The target is a transposase IS200-like protein from Salinivirgaceae.

Target sequence: MNIQTQSIYHIIFSTLNDENTLVKNGQRVLFKYIWEHLKNKNCELLRINGTANHLHLAVNISPIIPLDALIKDIKQSSTDFIGESHLFPTFAGWQDGYTAFTHSFKEKKELIDYIKKQEEYHQKSTFEEEISQLIKMHGLA

Starting nanobody, numbered sequentially along the chain: EVQLVESGGGVVQPGGSLRLSCVASRINFSGTVMAWYRQTPGNQRDWLATIYFLNYTNYADSVKGRFTVSRDNAKNTVYLQMNSLRPEDTALYYCRDVFKKYWGQGTLVTVSS

All structures and binding effects here are computed predictions, not measurements.

## Design 1: G31, F53, Y56 and N58

How do G31→Q, F53→E, Y56→L and N58→A together affect affinity? In CDR1, G31 has no steady contact. In CDR2, F53 rests against target V29 and K32, Y56 covers target N25, G26 and V29, and N58 hydrogen-bonds to the backbone of target H86 and L87.

Prediction: Affinity decreases sharply, and the binder cannot be placed reliably. Removing two aromatic rings and a hydrogen-bonding amide may cost too much, but no single swap can be blamed. The starting design remains the running best.

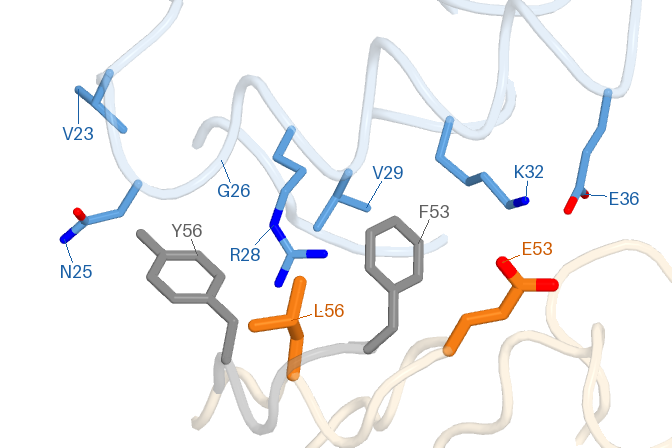
Y56→L and F53→E near target N25, G26, V29 and K32, with old side chains gray, new ones orange and target residues blue. Only one of the repeated predictions is pictured each time, with dashes for its possible hydrogen bonds; the text follows the consensus of the predictions, so the two can differ.

## Design 2: F53

Is F53→W worth synthesizing for tighter binding? The binder's F53 lies against target V29 and K32.

Prediction: Yes, likely worth it. W53 keeps those neighbors and also reaches target Y33 and F81. The larger ring probably buries more nonpolar surface, and the gain comes even though binder K101 loses its salt bridge to target E84. This becomes the running best.

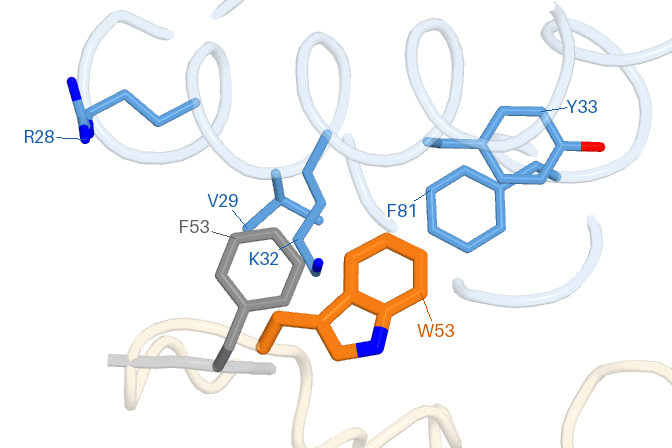
F53→W with target V29, K32, Y33 and F81.

## Design 3: Y56

Does Y56→S give a stronger binder, a weaker binder or no change? In the running best, Y56 spans target N25, G26, V29 and L87.

Prediction: A much weaker binder, with no dependable placement on the target. Glycine has no side chain, so target G26 offers a surface that a flat ring can lie against. Serine is probably too small to cover it.

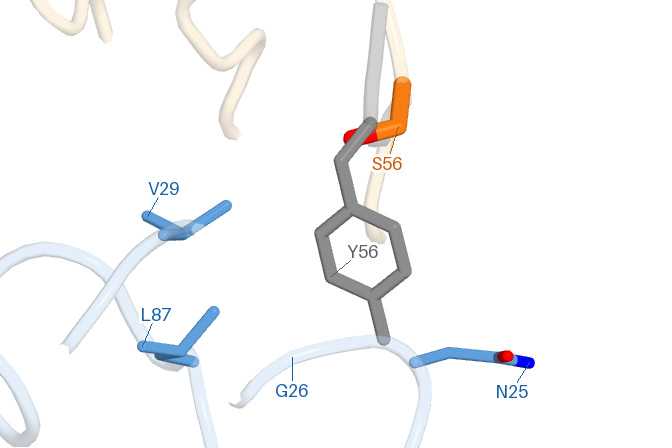
Y56→S with target N25, G26, V29 and L87.

## Design 4: R96

What does R96→N do to affinity? R96, in the binder's CDR3, forms a salt bridge with target E84.

Prediction: No discernible effect. The short, neutral N96 makes no lasting contact, so the bridge seems to contribute little, as is common for charge pairs exposed to water. The running best keeps R96.

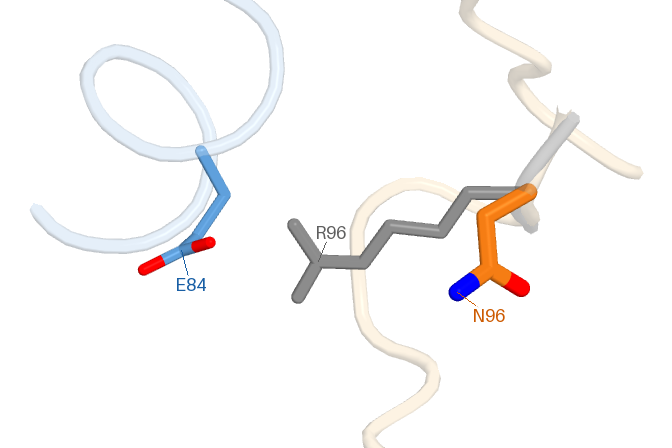
R96→N with target E84.

## Design 5: W53, L54, N58 and F99

Is a variant with W53→F, L54→D, N58→Q and F99→P worth making? W53 touches target V29, K32, Y33 and F81, and L54 leans on target R28. N58 bonds to the backbone of target H86 and L87, while F99 in CDR3 meets target Y33 and F81.

Prediction: No, it probably binds far worse, and no clear binding position emerges. W53→F undoes an earlier gain, and proline may distort CDR3, though the effects cannot be separated. None of the swaps is kept.

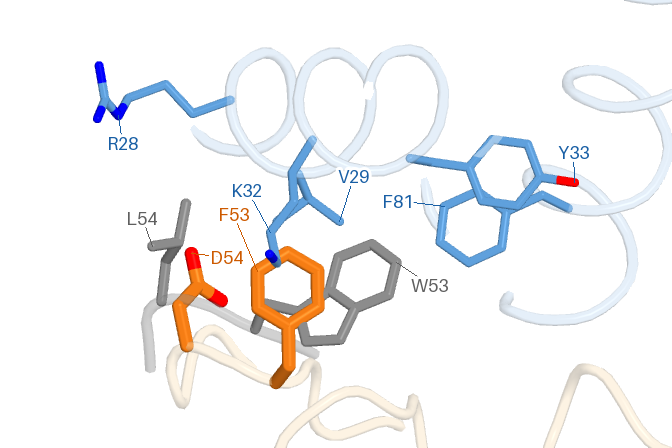
W53→F and L54→D, laid onto the earlier design's pose, with target R28, V29, K32, Y33 and F81.

## Design 6: V33, Y52, N58 and F99

Where does the combination V33→T, Y52→F, N58→Q and F99→V belong: stronger, weaker or unchanged? Binder V33 touches target F81, and F99 touches target Y33 and F81. Y52, in CDR2, sits against target V29, S85 and L87 and hydrogen-bonds to the backbone of S85, H86 and L87. N58 also bonds to the backbone of H86 and L87.

Prediction: A stronger binder. F52 gives up the hydrogen bonds but keeps its packing and adds target F81. Q58 bonds to the backbone of target L87 and reaches P89, while T33 and V99 retain their predecessors' partners.

Elsewhere, the backbone of binder G31 bonds to target K32, binder K101 regains target E84, and binder W53 leaves target Y33 and F81. The nonpolar core may fit better after this rearrangement, but this design cannot assign credit. All four swaps enter the running best.

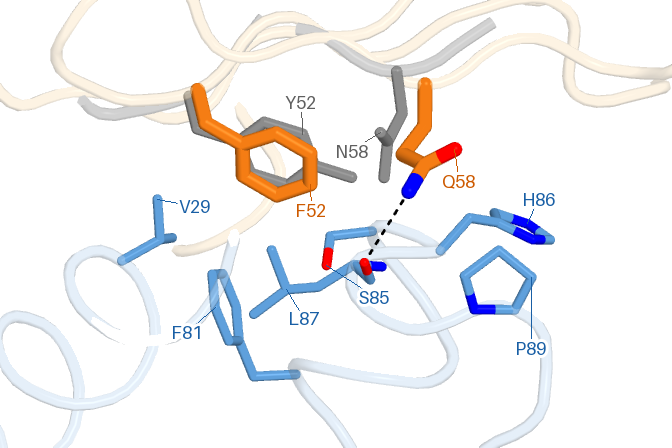
Y52→F and N58→Q with target V29, F81, S85, H86, L87 and P89.

## Design 7: T33

How does T33→N change affinity? The binder's T33, in CDR1, sits against target F81.

Prediction: No discernible effect. N33 still touches F81, which gains contact with binder V98 and loses it with binder F52. The position seems to accept either small polar side chain. T33 stays.

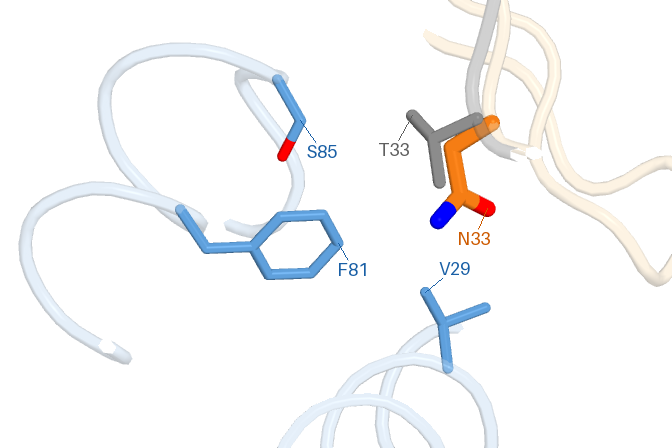
T33→N with target V29, F81 and S85.

## Design 8: V99

Is V99→F worth synthesizing? V99 contacts target Y33 and F81, and the swap restores the starting residue.

Prediction: No, it probably binds far worse. F99 reaches the same partners, but binder T33 loses target F81 and binder G31 loses its bond to target K32. The ring may crowd the rearranged interface and displace CDR1. With these neighbors, valine is favored and stays.

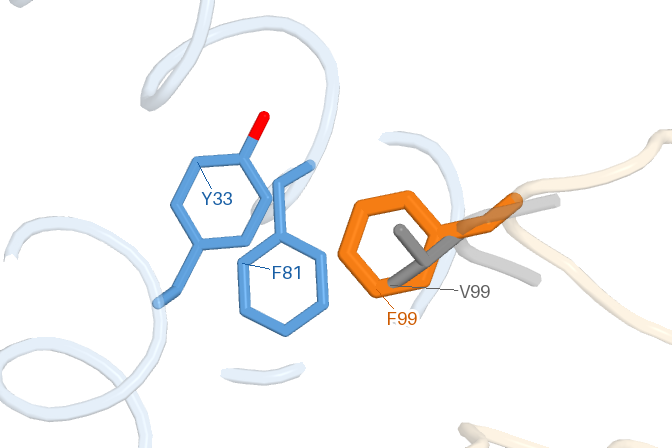
V99→F with target Y33 and F81.

## Design 9: T50

Is T50→N stronger, weaker or no different? T50, in the binder's CDR2, rests on target S85 and hydrogen-bonds to its backbone.

Prediction: A much weaker binder, whose position on the target is uncertain. Asparagine can also form hydrogen bonds, but it has a different reach and lacks threonine's methyl group. The site probably depends on close geometric fit, and T50 is retained.

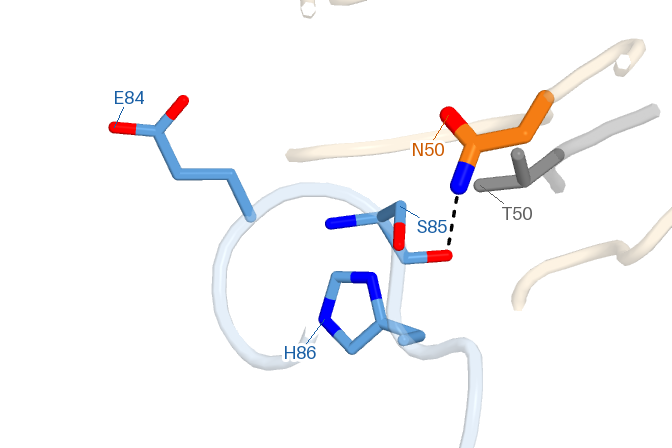
T50→N with target E84, S85 and H86.

## Design 10: Y56

What is the effect of Y56→K on affinity? Y56 now covers target N25, G26 and L87.

Prediction: Affinity decreases sharply. K56 touches the same residues and even adds a hydrogen bond to N25, while binder Q58 loses target P89. A flexible, charged chain is probably a poor substitute for a broad, rigid ring, however similar its partners. Y56 stays.

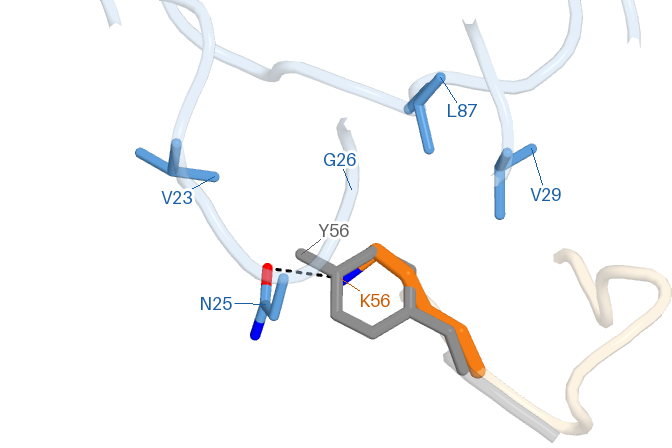
Y56→K with target N25, G26 and L87.

## Design 11: G31, Y56, Q58 and V98

Would G31→V, Y56→A, Q58→H and V98→W together be worth making? The backbone of G31 bonds to target K32, and Y56 covers target N25, G26 and L87. Q58 engages target L87 and P89, and V98 in CDR3 lies against target E84 and S85.

Prediction: No, it probably binds far worse, and the complex cannot be modelled with confidence. Losing the ring at 56 fits the earlier results, and tryptophan may be too bulky at 98, but neither is isolated here. The running best is unchanged.

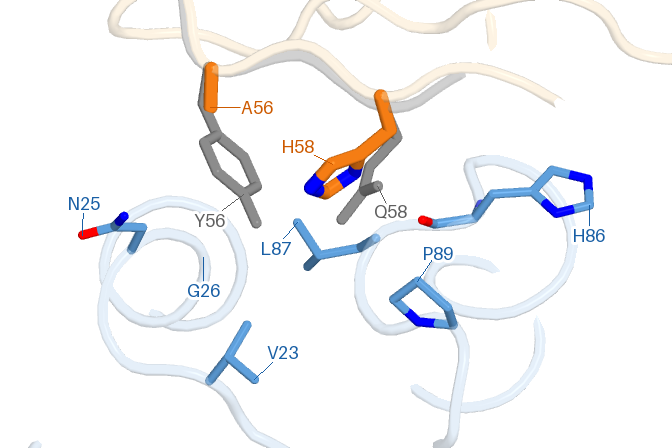
Q58→H and Y56→A, laid onto the earlier design's pose, with target N25, G26, H86, L87 and P89.

## Design 12: F52

Which bin fits F52→L: stronger, weaker or no change? The binder's F52 sits among target V29, F81, S85 and L87.

Prediction: A much weaker binder, with no settled placement. Leucine is hydrophobic too, but smaller and not flat. Both tyrosine and phenylalanine support an interface here, suggesting that it takes a ring to fill the space between these target residues. F52 stays.

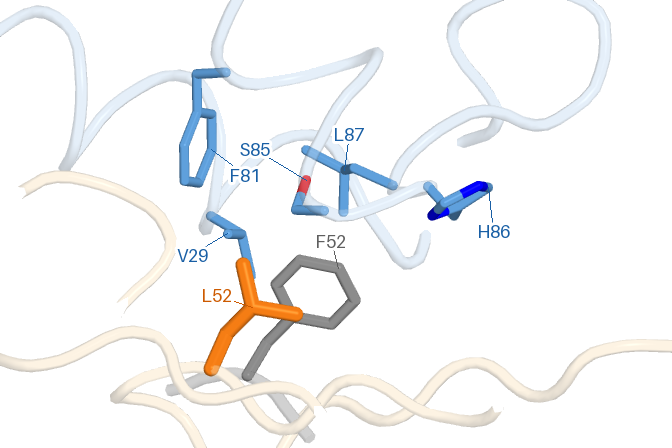
F52→L with target V29, F81, S85, H86 and L87.

## Design 13: Y56

How does Y56→S affect affinity in the present running best? Here the tyrosine lies over target N25, G26 and L87.

Prediction: Affinity decreases. S56 makes no steady contact, and binder F52 loses target F81. The drop is milder than in design 3, perhaps because the rest of the interface now holds better, but tyrosine is still favored and is kept.

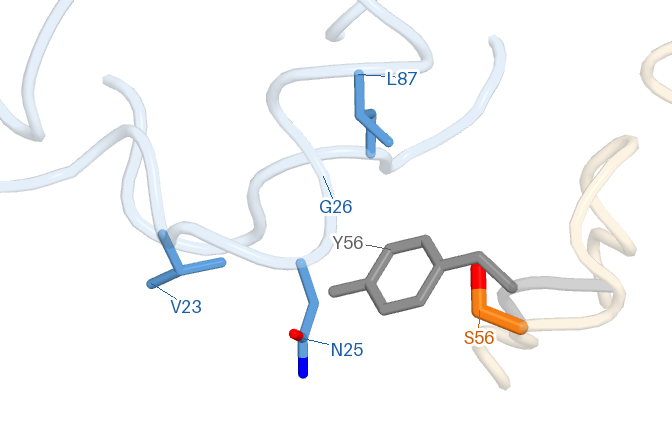
Y56→S with target V23, N25, G26 and L87.

## Design 14: L54

Is L54→I worth synthesizing? L54, in the binder's CDR2, leans against target R28.

Prediction: Probably not; binding looks unchanged. I54 touches target V29 instead, and binder F52 slips away from target F81. Trading one hydrophobic side chain for its isomer seems to shift contacts without adding much. The swap is not carried forward.

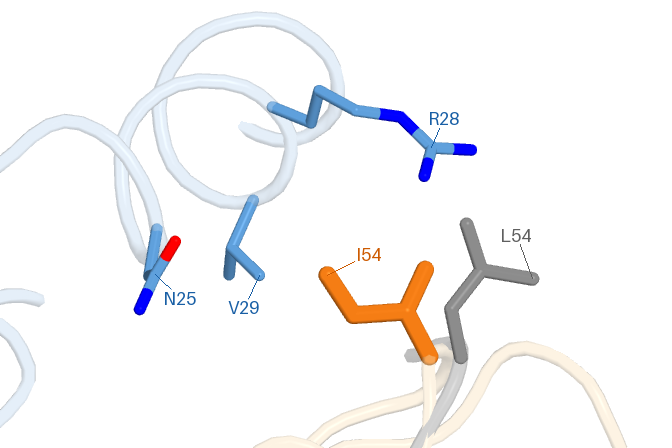
L54→I with target N25, R28 and V29.

## Design 15: V98

Does V98→A make the binder stronger, weaker or neither? V98 rests against target E84 and S85.

Prediction: Much weaker. A98 reaches only S85, binder T33 loses target F81, and binder G31 loses its bond to target K32. Valine's branches probably fill space against the target helix and help hold the neighboring loop in position. V98 stays.

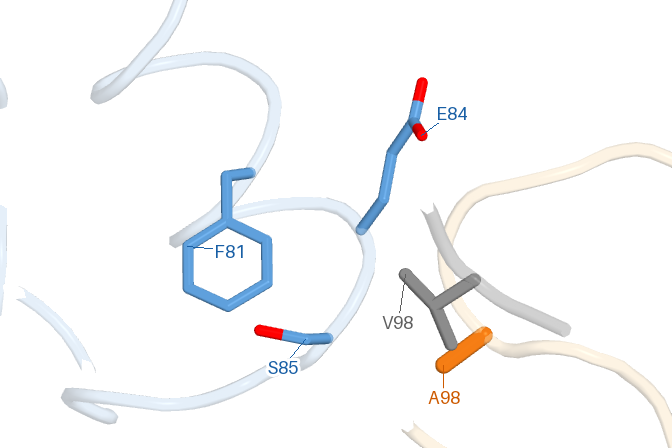
V98→A with target F81, E84 and S85.

## Design 16: L54

What does L54→N do to affinity? The leucine's partner is target R28.

Prediction: Affinity increases. N54 only grazes target V29, and binder G31 loses its bond to target K32, so the contacts do not explain the gain. A small polar residue may suit this edge beside a charged arginine better than leucine or isoleucine, or it may favor the loop's shape. N54 joins the running best.

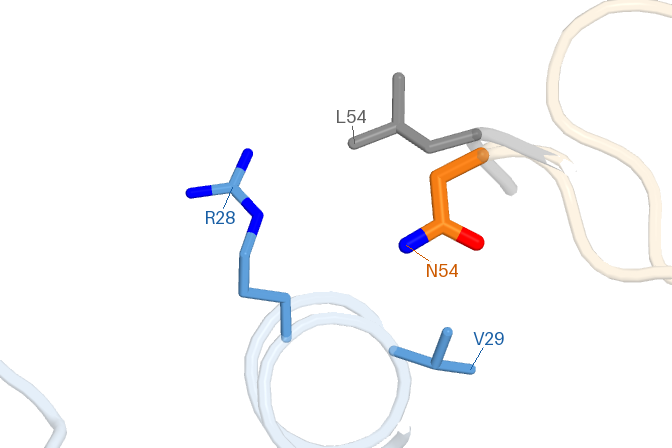
L54→N with target R28 and V29.

## Design 17: G31, T33, Y56 and R96

Is a variant with G31→L, T33→V, Y56→F and R96→P worth making? G31 just brushes target K32, and binder T33 touches target F81. Y56 covers target N25, G26 and L87, and R96 has only marginal contact with target E84.

Prediction: No, it probably binds far worse. L31, V33 and F56 keep much the same partners, and P96 has no steady one, so contacts explain little. Replacing glycine or introducing proline could strain the loops, and the tyrosine hydroxyl might matter, but these remain guesses. None of the swaps is kept.

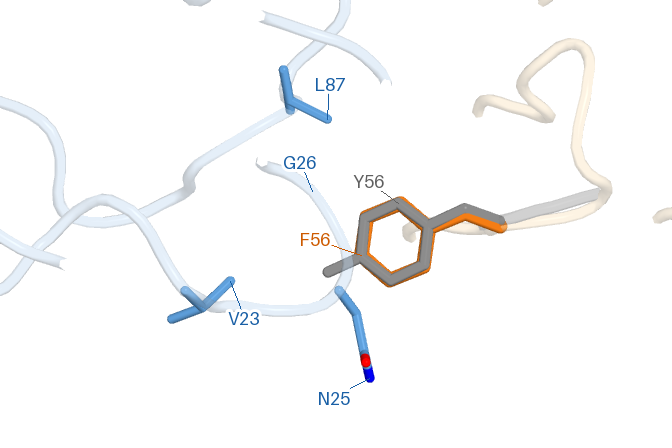
Y56→F with target V23, N25, G26 and L87.

## What this target wants

The best design overall is design 16, carrying V33→T, Y52→F, F53→W, L54→N, N58→Q and F99→V. It is predicted to bind far better than the starting nanobody, and its interface is modelled with confidence.

Final sequence: EVQLVESGGGVVQPGGSLRLSCVASRINFSGTTMAWYRQTPGNQRDWLATIFWNNYTQYADSVKGRFTVSRDNAKNTVYLQMNSLRPEDTALYYCRDVVKKYWGQGTLVTVSS

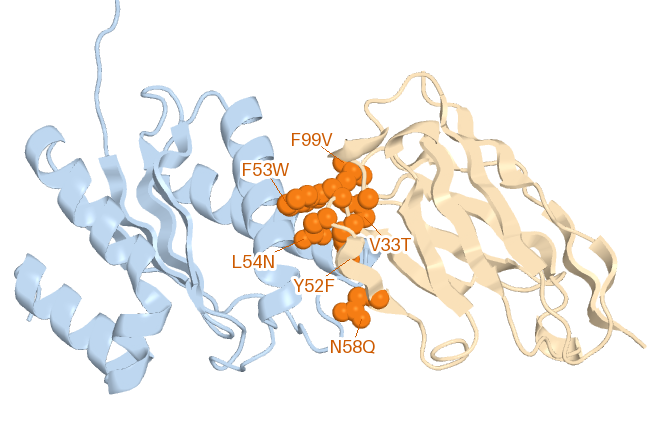
The whole final complex, with the target pale blue, the binder pale orange and side chains that differ from the start as orange spheres.

The predictions favor aromatic rings in CDR2. Binder F52 fits among target V29, F81, S85 and L87, W53 lies against target V29 and K32, and Y56 covers target N25, G26 and L87. Leucine at 52 and serine or lysine at 56 all weaken predicted binding.

Around target F81, E84 and S85, the predictions favor compact, branched side chains on the binder: T50 with its hydrogen bond to the S85 backbone, and valines at 98 and 99. In this setting, avoid asparagine at 50, alanine at 98 and phenylalanine at 99. Binder position 33 accepts threonine or asparagine.

Binder framework residue W47 against target H86, and Q58 at target L87 and P89, complete the modelled interface, though neither is tested alone. At binder position 54, asparagine is favored over leucine or isoleucine. Salt bridges to target E84 seem secondary: binder K101 forms one in the final design, but R96's is dispensable. Overall, the predictions reward side chains of the right shape and size more than extra polar contacts.